# An antibody Fv against a bacterial ArsR-type helix-turn-helix protein

The target, a bacterial HTH arsR-type domain-containing protein: MRAFDVLGDPVRRRILELLAEGERTSGAVTEVITAEFGISQPAVSQHLRVLRDTGFATVRAEGTRRLYAVDAAPLREVDAWLDRFRTR

The starting Fv: VH: EVQLVESGGGLVQPGGSLRLSCAASGFTFSDYTMHWVRQAPGKGLEWVARIDLILGLTRYADSVKGRFTISADTSKNTAYLQMNSLRAEDTAVYYCAREFLGYYDGGPFFDYWGQGTLVTVSS VL: DIQMTQSPSSLSASVGDRVTITCRASQDLGPSADAFLAWYQQKPGKAPKLLIYWASTLQSGVPSRFSGSGSGTDFTLTISSLQPEDFATYYCQQSYLGRYTFGQGTKVEIK

A model of the two together, with the target as the first chain:
């Protein structure tokens, strides 16, 4: 799945915005997203998996907690595509 | 009680097609991710494909991409694997497996498996 | 793809023995590598059975003689006192970045 496909979904964009504010547990992300979009916990879990699998999010262990953080590396693909229109 | 029952295996010639079915019961099928995993006779396990039933997203192993299609009918609680352009190396027991839904913080683990269905690709 | 190499490929042991099986990833499984590692048991003619997930967490109904450990690239399954029903083939499995690979298997046989 390419960066534009990942970012094309409003739920995934909102998750990334939350993570840009700071690290969060999957439970904390789920609480916000289920409230804002009215989707189920399994649906949020599938969106989080897309973000992990594509490198937009990383997960680190802290005791029994799993903390998600945004990783900007895949955004370079988007920047590179945009630069094609800005050269000159 | 969770049950997964595969069917549709059999003998097929190289280049042929076959469709496998995985009938699911005992859980809310549409909330889950379903997988196919295969095992060639006397060999280890090889992941084949998955389908996210909520998002409708699919993923395939490189060895089957372009030839196999995973799908599901949530009204029948059934997942499918359409296998086209079959080759001798596709000979295996095919298992369907349920992803362990309780872990959205890590990778998928397969907590329930069907009994498997044998696919033999031979002249 | 990430290759998972198990060691040994087979072993012979007696009832009561302590058995150790290792699984090595060809590359780092990320910052929370344990979140992507599982162990399965398979008996002849049967489907695999999940034993351990998150590298060290025991699946419900699995006897406590099974344990898992490890992180990064190196993971271990231990059977503290081998029982007759434990003679089987064992597989590790990783799922990092949506790439699913199993180790080649370790067959545990009666000595």

All structures and binding outcomes described here come from computation, not measurement. Numbering is sequential along each chain; antibody residues are marked VH or VL, and unmarked residues belong to the target.

The site centres on a helix running through Gln41 to Asp53. In the starting model, CDR-H2 lies against Pro42, Ala43, Gln46 and His47, while VH Asp52 and VH Glu99 form salt bridges with Arg49, and VH Arg50 pairs with Asp53. CDR-H3 reaches Ser26 on a neighbouring helix, and VL meets the strands bearing Arg60 and Arg66.

## The central helix and the adjoining strands

The first candidate combines VH G106W/P108W with VL L97Y. The original residues only graze the target: VH Gly106 at Arg52, VH Pro108 at Arg49, and VL Leu97 at Arg52 and Asp53. It ranks far worse than the start. VH Trp108 packs against Arg49 and Arg52, but the bridge from VH Asp52 to Arg49 disappears, suggesting that added bulk disturbs existing pairings.

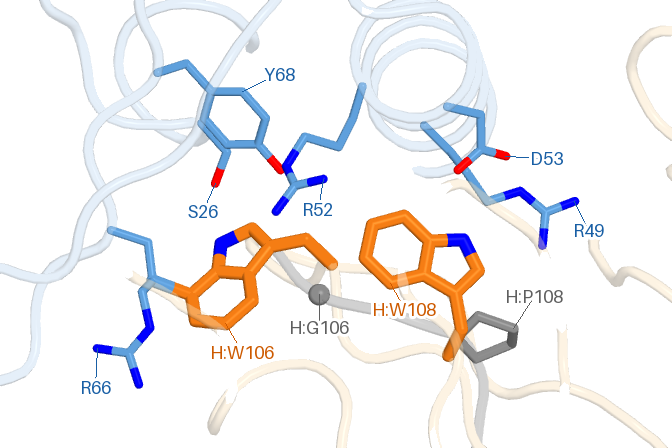
VH G106W/P108W near Arg49, Arg52, Arg66 and Tyr68, with old side chains gray, new ones orange and target residues blue. Each close-up shows one of several predicted models, with close polar atoms joined by dashes; only those that persist from model to model count as bonds in the text.

VH L55Q with VL A35Y/F36V replaces a leucine that rests on Gln46 and His47 and bonds to Gln46 through its backbone, plus VL residues that brush Arg66 and Arg52. The modelled interface deteriorates. VL Tyr35 gains packing and a hydrogen bond to Tyr68, but VH Gln55 makes only glancing contacts and VL Val36 has no steady partner. The loosening at the helix may outweigh the gains.

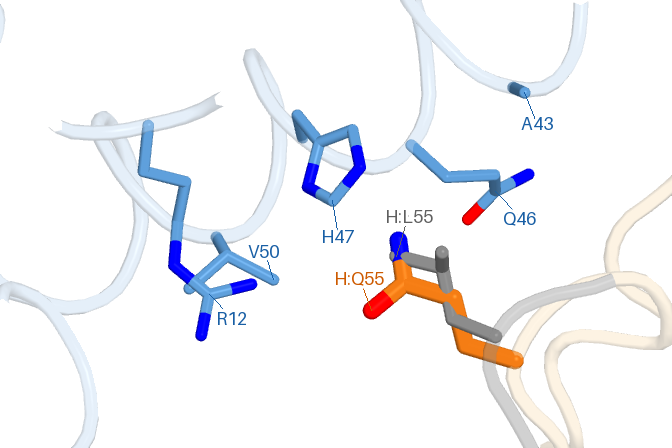
VH L55Q beside Arg12, Gln46, His47 and Val50.

VH L55S/Y104K/P108Q changes that leucine, the proline near Arg49, and VH Tyr104, which lies against Ser26, Gln41 and Ser45. The set is predicted to destabilize the complex severely. No reliable bound arrangement emerges, so contacts cannot explain the result.

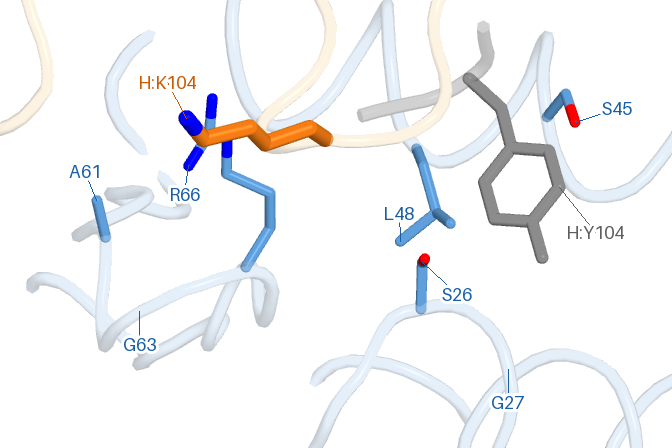
VH Y104K, laid onto the earlier design's pose, near Ser26, Gly27, Ser45 and Arg66.

In VH E99D/G106R with VL D34Y, the mutations affect the glycine near Arg52 and the acids bridging to Arg49 and Arg66. Predicted binding is greatly impaired, leaving the start as the running best. VH Asp99 keeps its bridge, VL Tyr34 trades charge pairing for packing on Val59 and Arg66, and VH Arg106 finds no lasting contact. A more positive binder may be poorly suited to this arginine-rich surface.

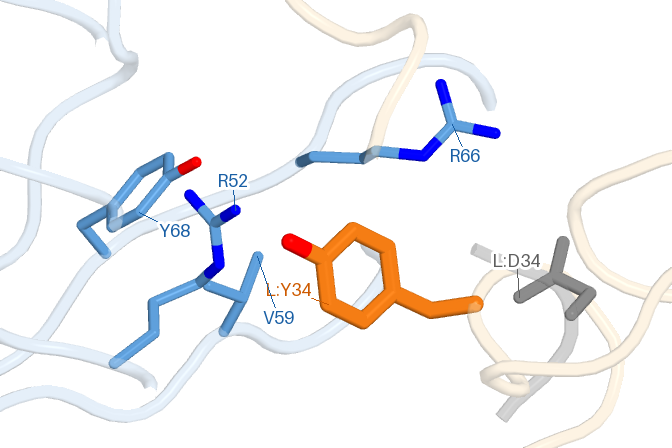
VL D34Y among Arg52, Val59, Arg66 and Tyr68.

## Ser26 and the surroundings of Arg49

VH L53I/Y104D with VL L97P replaces the tyrosine spanning Ser26, Gln41 and Ser45, a VH leucine skimming Gln46, and the VL leucine near Arg52 and Asp53. This candidate ranks better and becomes the running best. VH Asp104 hydrogen-bonds to Ser26 and the Gly27 backbone, while VH Asp105 gives up its contacts. VL Pro97 settles against Asp53, VL Tyr100 bonds to Arg49, and VH Ile53 remains peripheral. A carboxylate suits the hydroxyl and backbone amides near a helix's beginning, although its contribution is not isolated here.

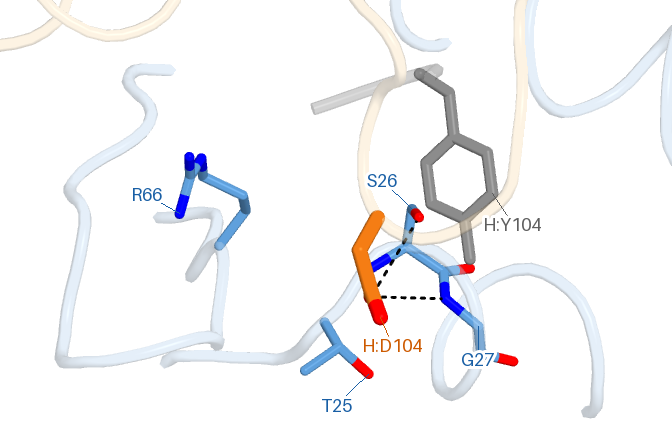
VH Y104D near Thr25, Ser26, Gly27 and Arg66, with the old binder laid onto the new pose.

VH L55Q/E99S/G102Y alters the leucine on Gln46 and His47, the glutamate paired with Arg49, and a glycine just reaching Ser45. The result ranks far below the running best, and its position on the target is uncertain. Removing helix packing and a salt bridge together is a plausible cause, but there are no dependable contacts to confirm it.

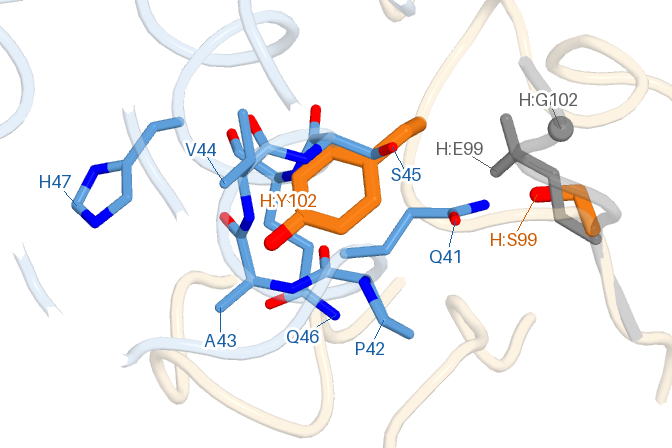
VH E99S/G102Y, laid onto the earlier design's pose, along Gln41 to His47.

VH D52E with VL D34S/S95T lengthens the acid touching Gln46 and Arg49; neither VL residue has a steady contact in the running best. The modelled interface deteriorates sharply. VH Glu52 retains the salt bridge but also approaches Asp53, while the VL positions stay disengaged. Repulsion between the carboxylates is a likely contributor.

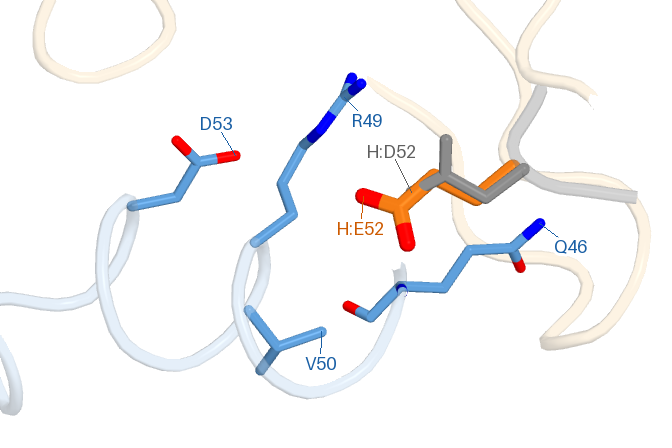
VH D52E beside Gln46, Arg49, Val50 and Asp53.

VL Y100W, made alone, replaces the tyrosine that hydrogen-bonds to Arg49. It is predicted to impair binding greatly, and the Fv can no longer be placed with confidence. Tryptophan lacks the hydroxyl and needs more room; either difference could matter.

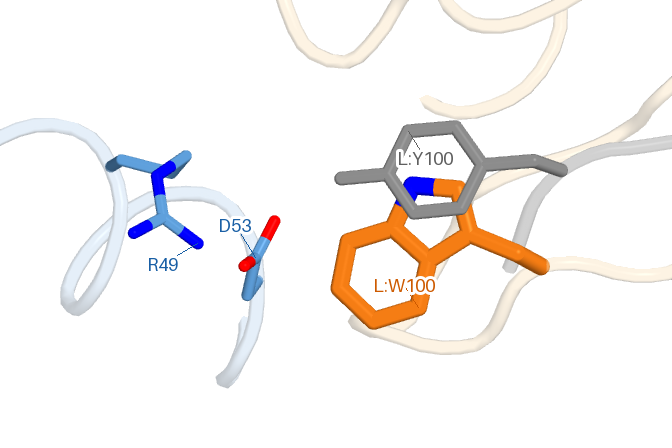
VL Y100W with Arg49 and Asp53.

## CDR-H3 and the surface around Ser45

VH D31Y/D52S/G102D changes the aspartate on Pro42, the aspartate bridging to Arg49, and the glycine near Ser45. The combination ranks far worse. VH Tyr31 still meets Pro42, VH Ser52 bonds to Gln46, and VH Asp102 pairs with Arg52. However, VH Ile54 and VH Leu55 lose their backbone hydrogen bonds to Gln46, which may cost more than the new salt bridge returns.

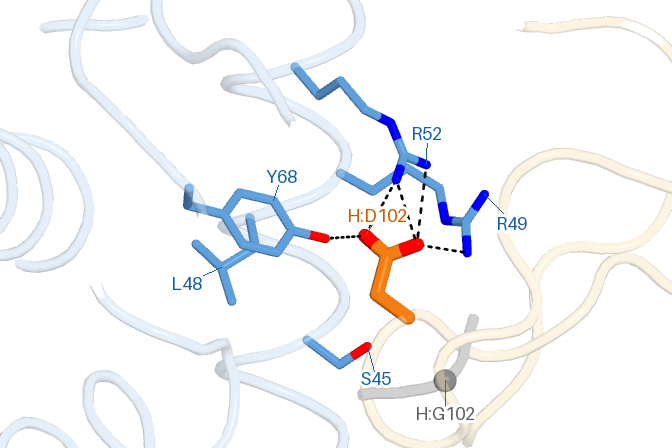
VH G102D near Ser45, Arg49 and Arg52, with the old binder laid onto the new pose.

VH G106D adds a side chain where the running best has no persistent target contact. It is predicted to stabilize the complex and is carried forward. VH Asp106 hydrogen-bonds to Ser26 and Ser45, and its neighbours engage too: VH Leu101 with Pro42, VH Gly102 with Gln41, and VH Tyr103 with the Gly27 backbone. The gain belongs to this mutation alone, probably because a short acceptor fits between the serines and steadies the loop.

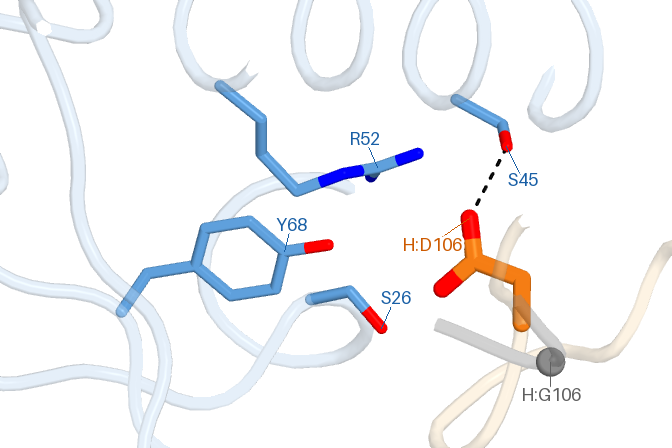
VH G106D among Ser26, Ser45, Arg52 and Tyr68.

VH I54D/Y103V/P108D replaces the isoleucine covering Pro42, Ala43 and Gln46, the tyrosine lying on Gly27, Thr30 and Gln41, and the proline close to Arg49 and Arg52. A large deterioration of the modelled interface follows. VH Asp108 bridges to Arg52, but VH Asp54 scarcely reaches the helix, VH Val103 keeps only its backbone bond to Ser26, and VH Asp106 loses Ser45. Complementary charge apparently cannot replace the lost packing.

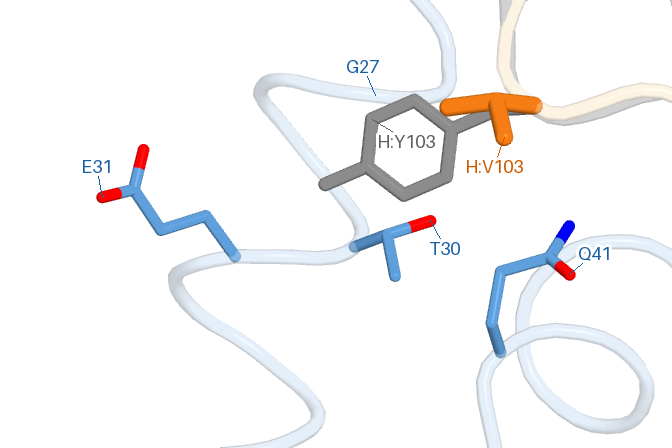
VH Y103V beside Gly27, Thr30, Glu31 and Gln41.

VH Y32G/L57F/D106E alters a tyrosine grazing Gln46, a leucine on Met1, and the aspartate between the serines. This candidate ranks worse. VH Gly32 bonds to Gln46 and VH Phe57 adds contact with Val50. VH Glu106 keeps Ser45 but exchanges Ser26 for Arg66, and the recently gained CDR-H3 contacts with Pro42 and Gln41 vanish. The longer acid may shift the loop, though the other mutations could share responsibility.

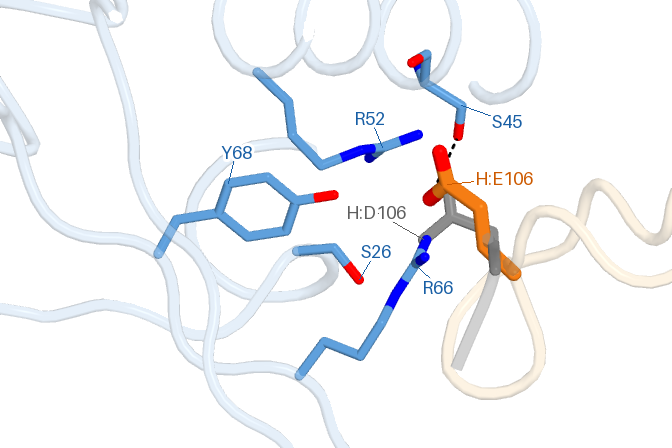
VH D106E near Ser26, Ser45 and Arg66.

VH F100R exchanges a phenylalanine that makes no sustained contact with the target. Predicted binding is essentially unchanged, and the running best keeps phenylalanine. Although VH Asp104 gains a hydrogen bond to Ser26, the arginine itself stays out of the interface, which probably explains why its charge is tolerated.

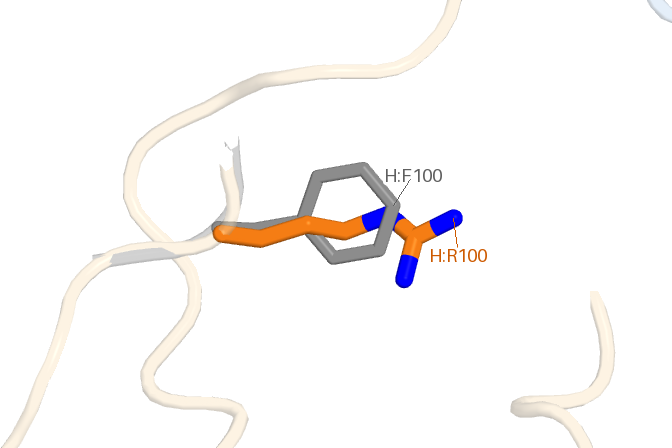
VH F100R, with no target residue close enough to be drawn.

## CDR-H2 on the helix and CDR-L1 at Val59

VH D52L/L57I with VL F36L replaces the aspartate paired with Arg49, the leucine on Met1, and a phenylalanine now resting on Arg52 and Val59. The modelled interface improves, and all three mutations enter the running best. VH Leu52 packs against Gln46 and Arg49, VH Pro108 closes onto Arg49, VL Leu36 preserves its predecessor's contacts, and VH Ile57 only brushes Met1 and Val50. With VH Glu99 still supplying a countercharge, leucine may cover the hydrocarbon portion of Arg49 without the cost of burying another acid. Serine would offer less cover and glutamate approaches Asp53, but none of these substitutions is tested alone.

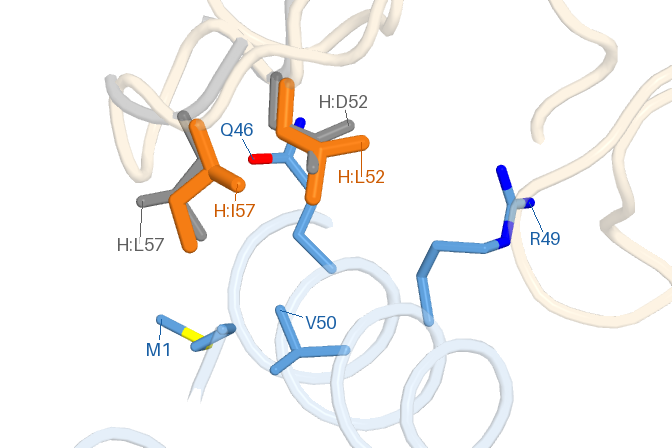
VH D52L/L57I with Met1, Gln46, Arg49 and Val50.

VH I54M with VL S32G/A35G changes the isoleucine on Pro42, Ala43 and Gln46, a serine hydrogen-bonded to the Val59 backbone, and an alanine skimming Ala61. Together they are predicted to impair binding and are not kept. VH Met54 retains its backbone bond to Gln46 but packs only against Ala43, VL Gly32 loses the bonds to Val59, and VL Gly35 has no steady contact. Poorer fit and a more flexible CDR-L1 are both plausible causes.

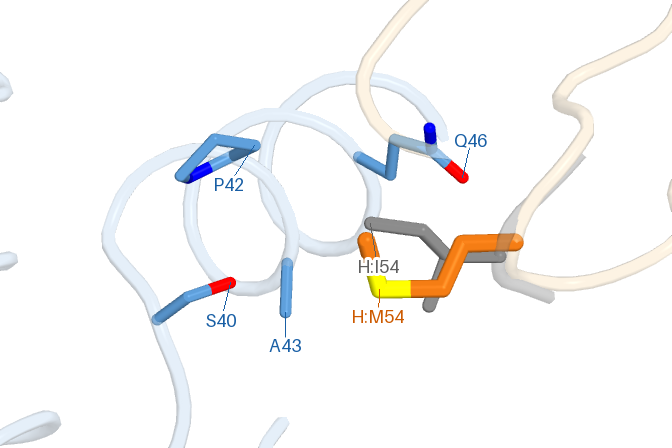
VH I54M beside Ser40, Pro42, Ala43 and Gln46.

## The interface as a whole

The best design carries VH D52L/L53I/L57I/Y104D/G106D and VL F36L/L97P. It ranks far better than the start, and its interface is predicted with confidence.

Its sequence: VH: EVQLVESGGGLVQPGGSLRLSCAASGFTFSDYTMHWVRQAPGKGLEWVARILIILGITRYADSVKGRFTISADTSKNTAYLQMNSLRAEDTAVYYCAREFLGYDDDGPFFDYWGQGTLVTVSS VL: DIQMTQSPSSLSASVGDRVTITCRASQDLGPSADALLAWYQQKPGKAPKLLIYWASTLQSGVPSRFSGSGSGTDFTLTISSLQPEDFATYYCQQSYPGRYTFGQGTKVEIK

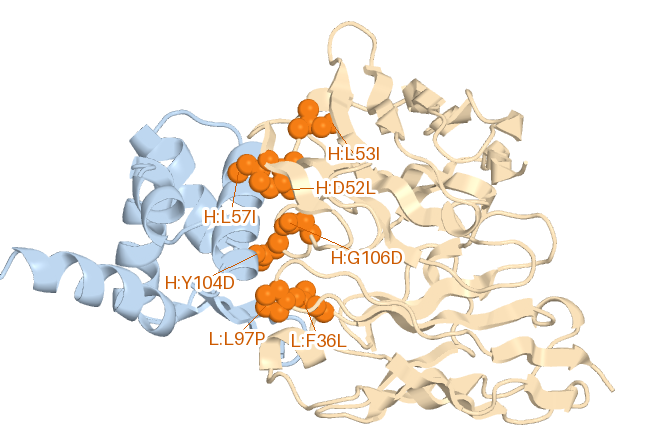
The whole final complex, with the target pale blue, the binder pale orange and side chains that differ from the start as orange spheres.

Along the central helix, the predictions favor branched aliphatic side chains: VH Leu52 on Gln46 and Arg49, with VH Ile54 and VH Leu55 packing nearby while their backbones bond to Gln46. VH Glu99 and VH Arg50 supply the countercharges for Arg49 and Asp53. In CDR-H3 they favor short acids, VH Asp104 at Ser26 and Gly27 and VH Asp106 at Ser45, alongside the aromatic VH Tyr103. On the strands, VL Ser32 bonds to the Val59 backbone, VL Leu36 and VL Trp54 provide nonpolar cover, and VL Thr57 bonds to Arg66.

The predictions disfavor tryptophan at VL position 100, bulky or positive residues at VH position 106, longer acids at VH positions 52 and 106, and giving up packing or backbone hydrogen bonds for a salt bridge to Arg52. Every candidate that replaces VH Ile54, VH Leu55, VH Glu99 or VH Pro108 ranks lower. Because most mutations come in combination, the firmest preferences are those tested singly: aspartate over glycine at VH position 106, and tyrosine over tryptophan at VL position 100.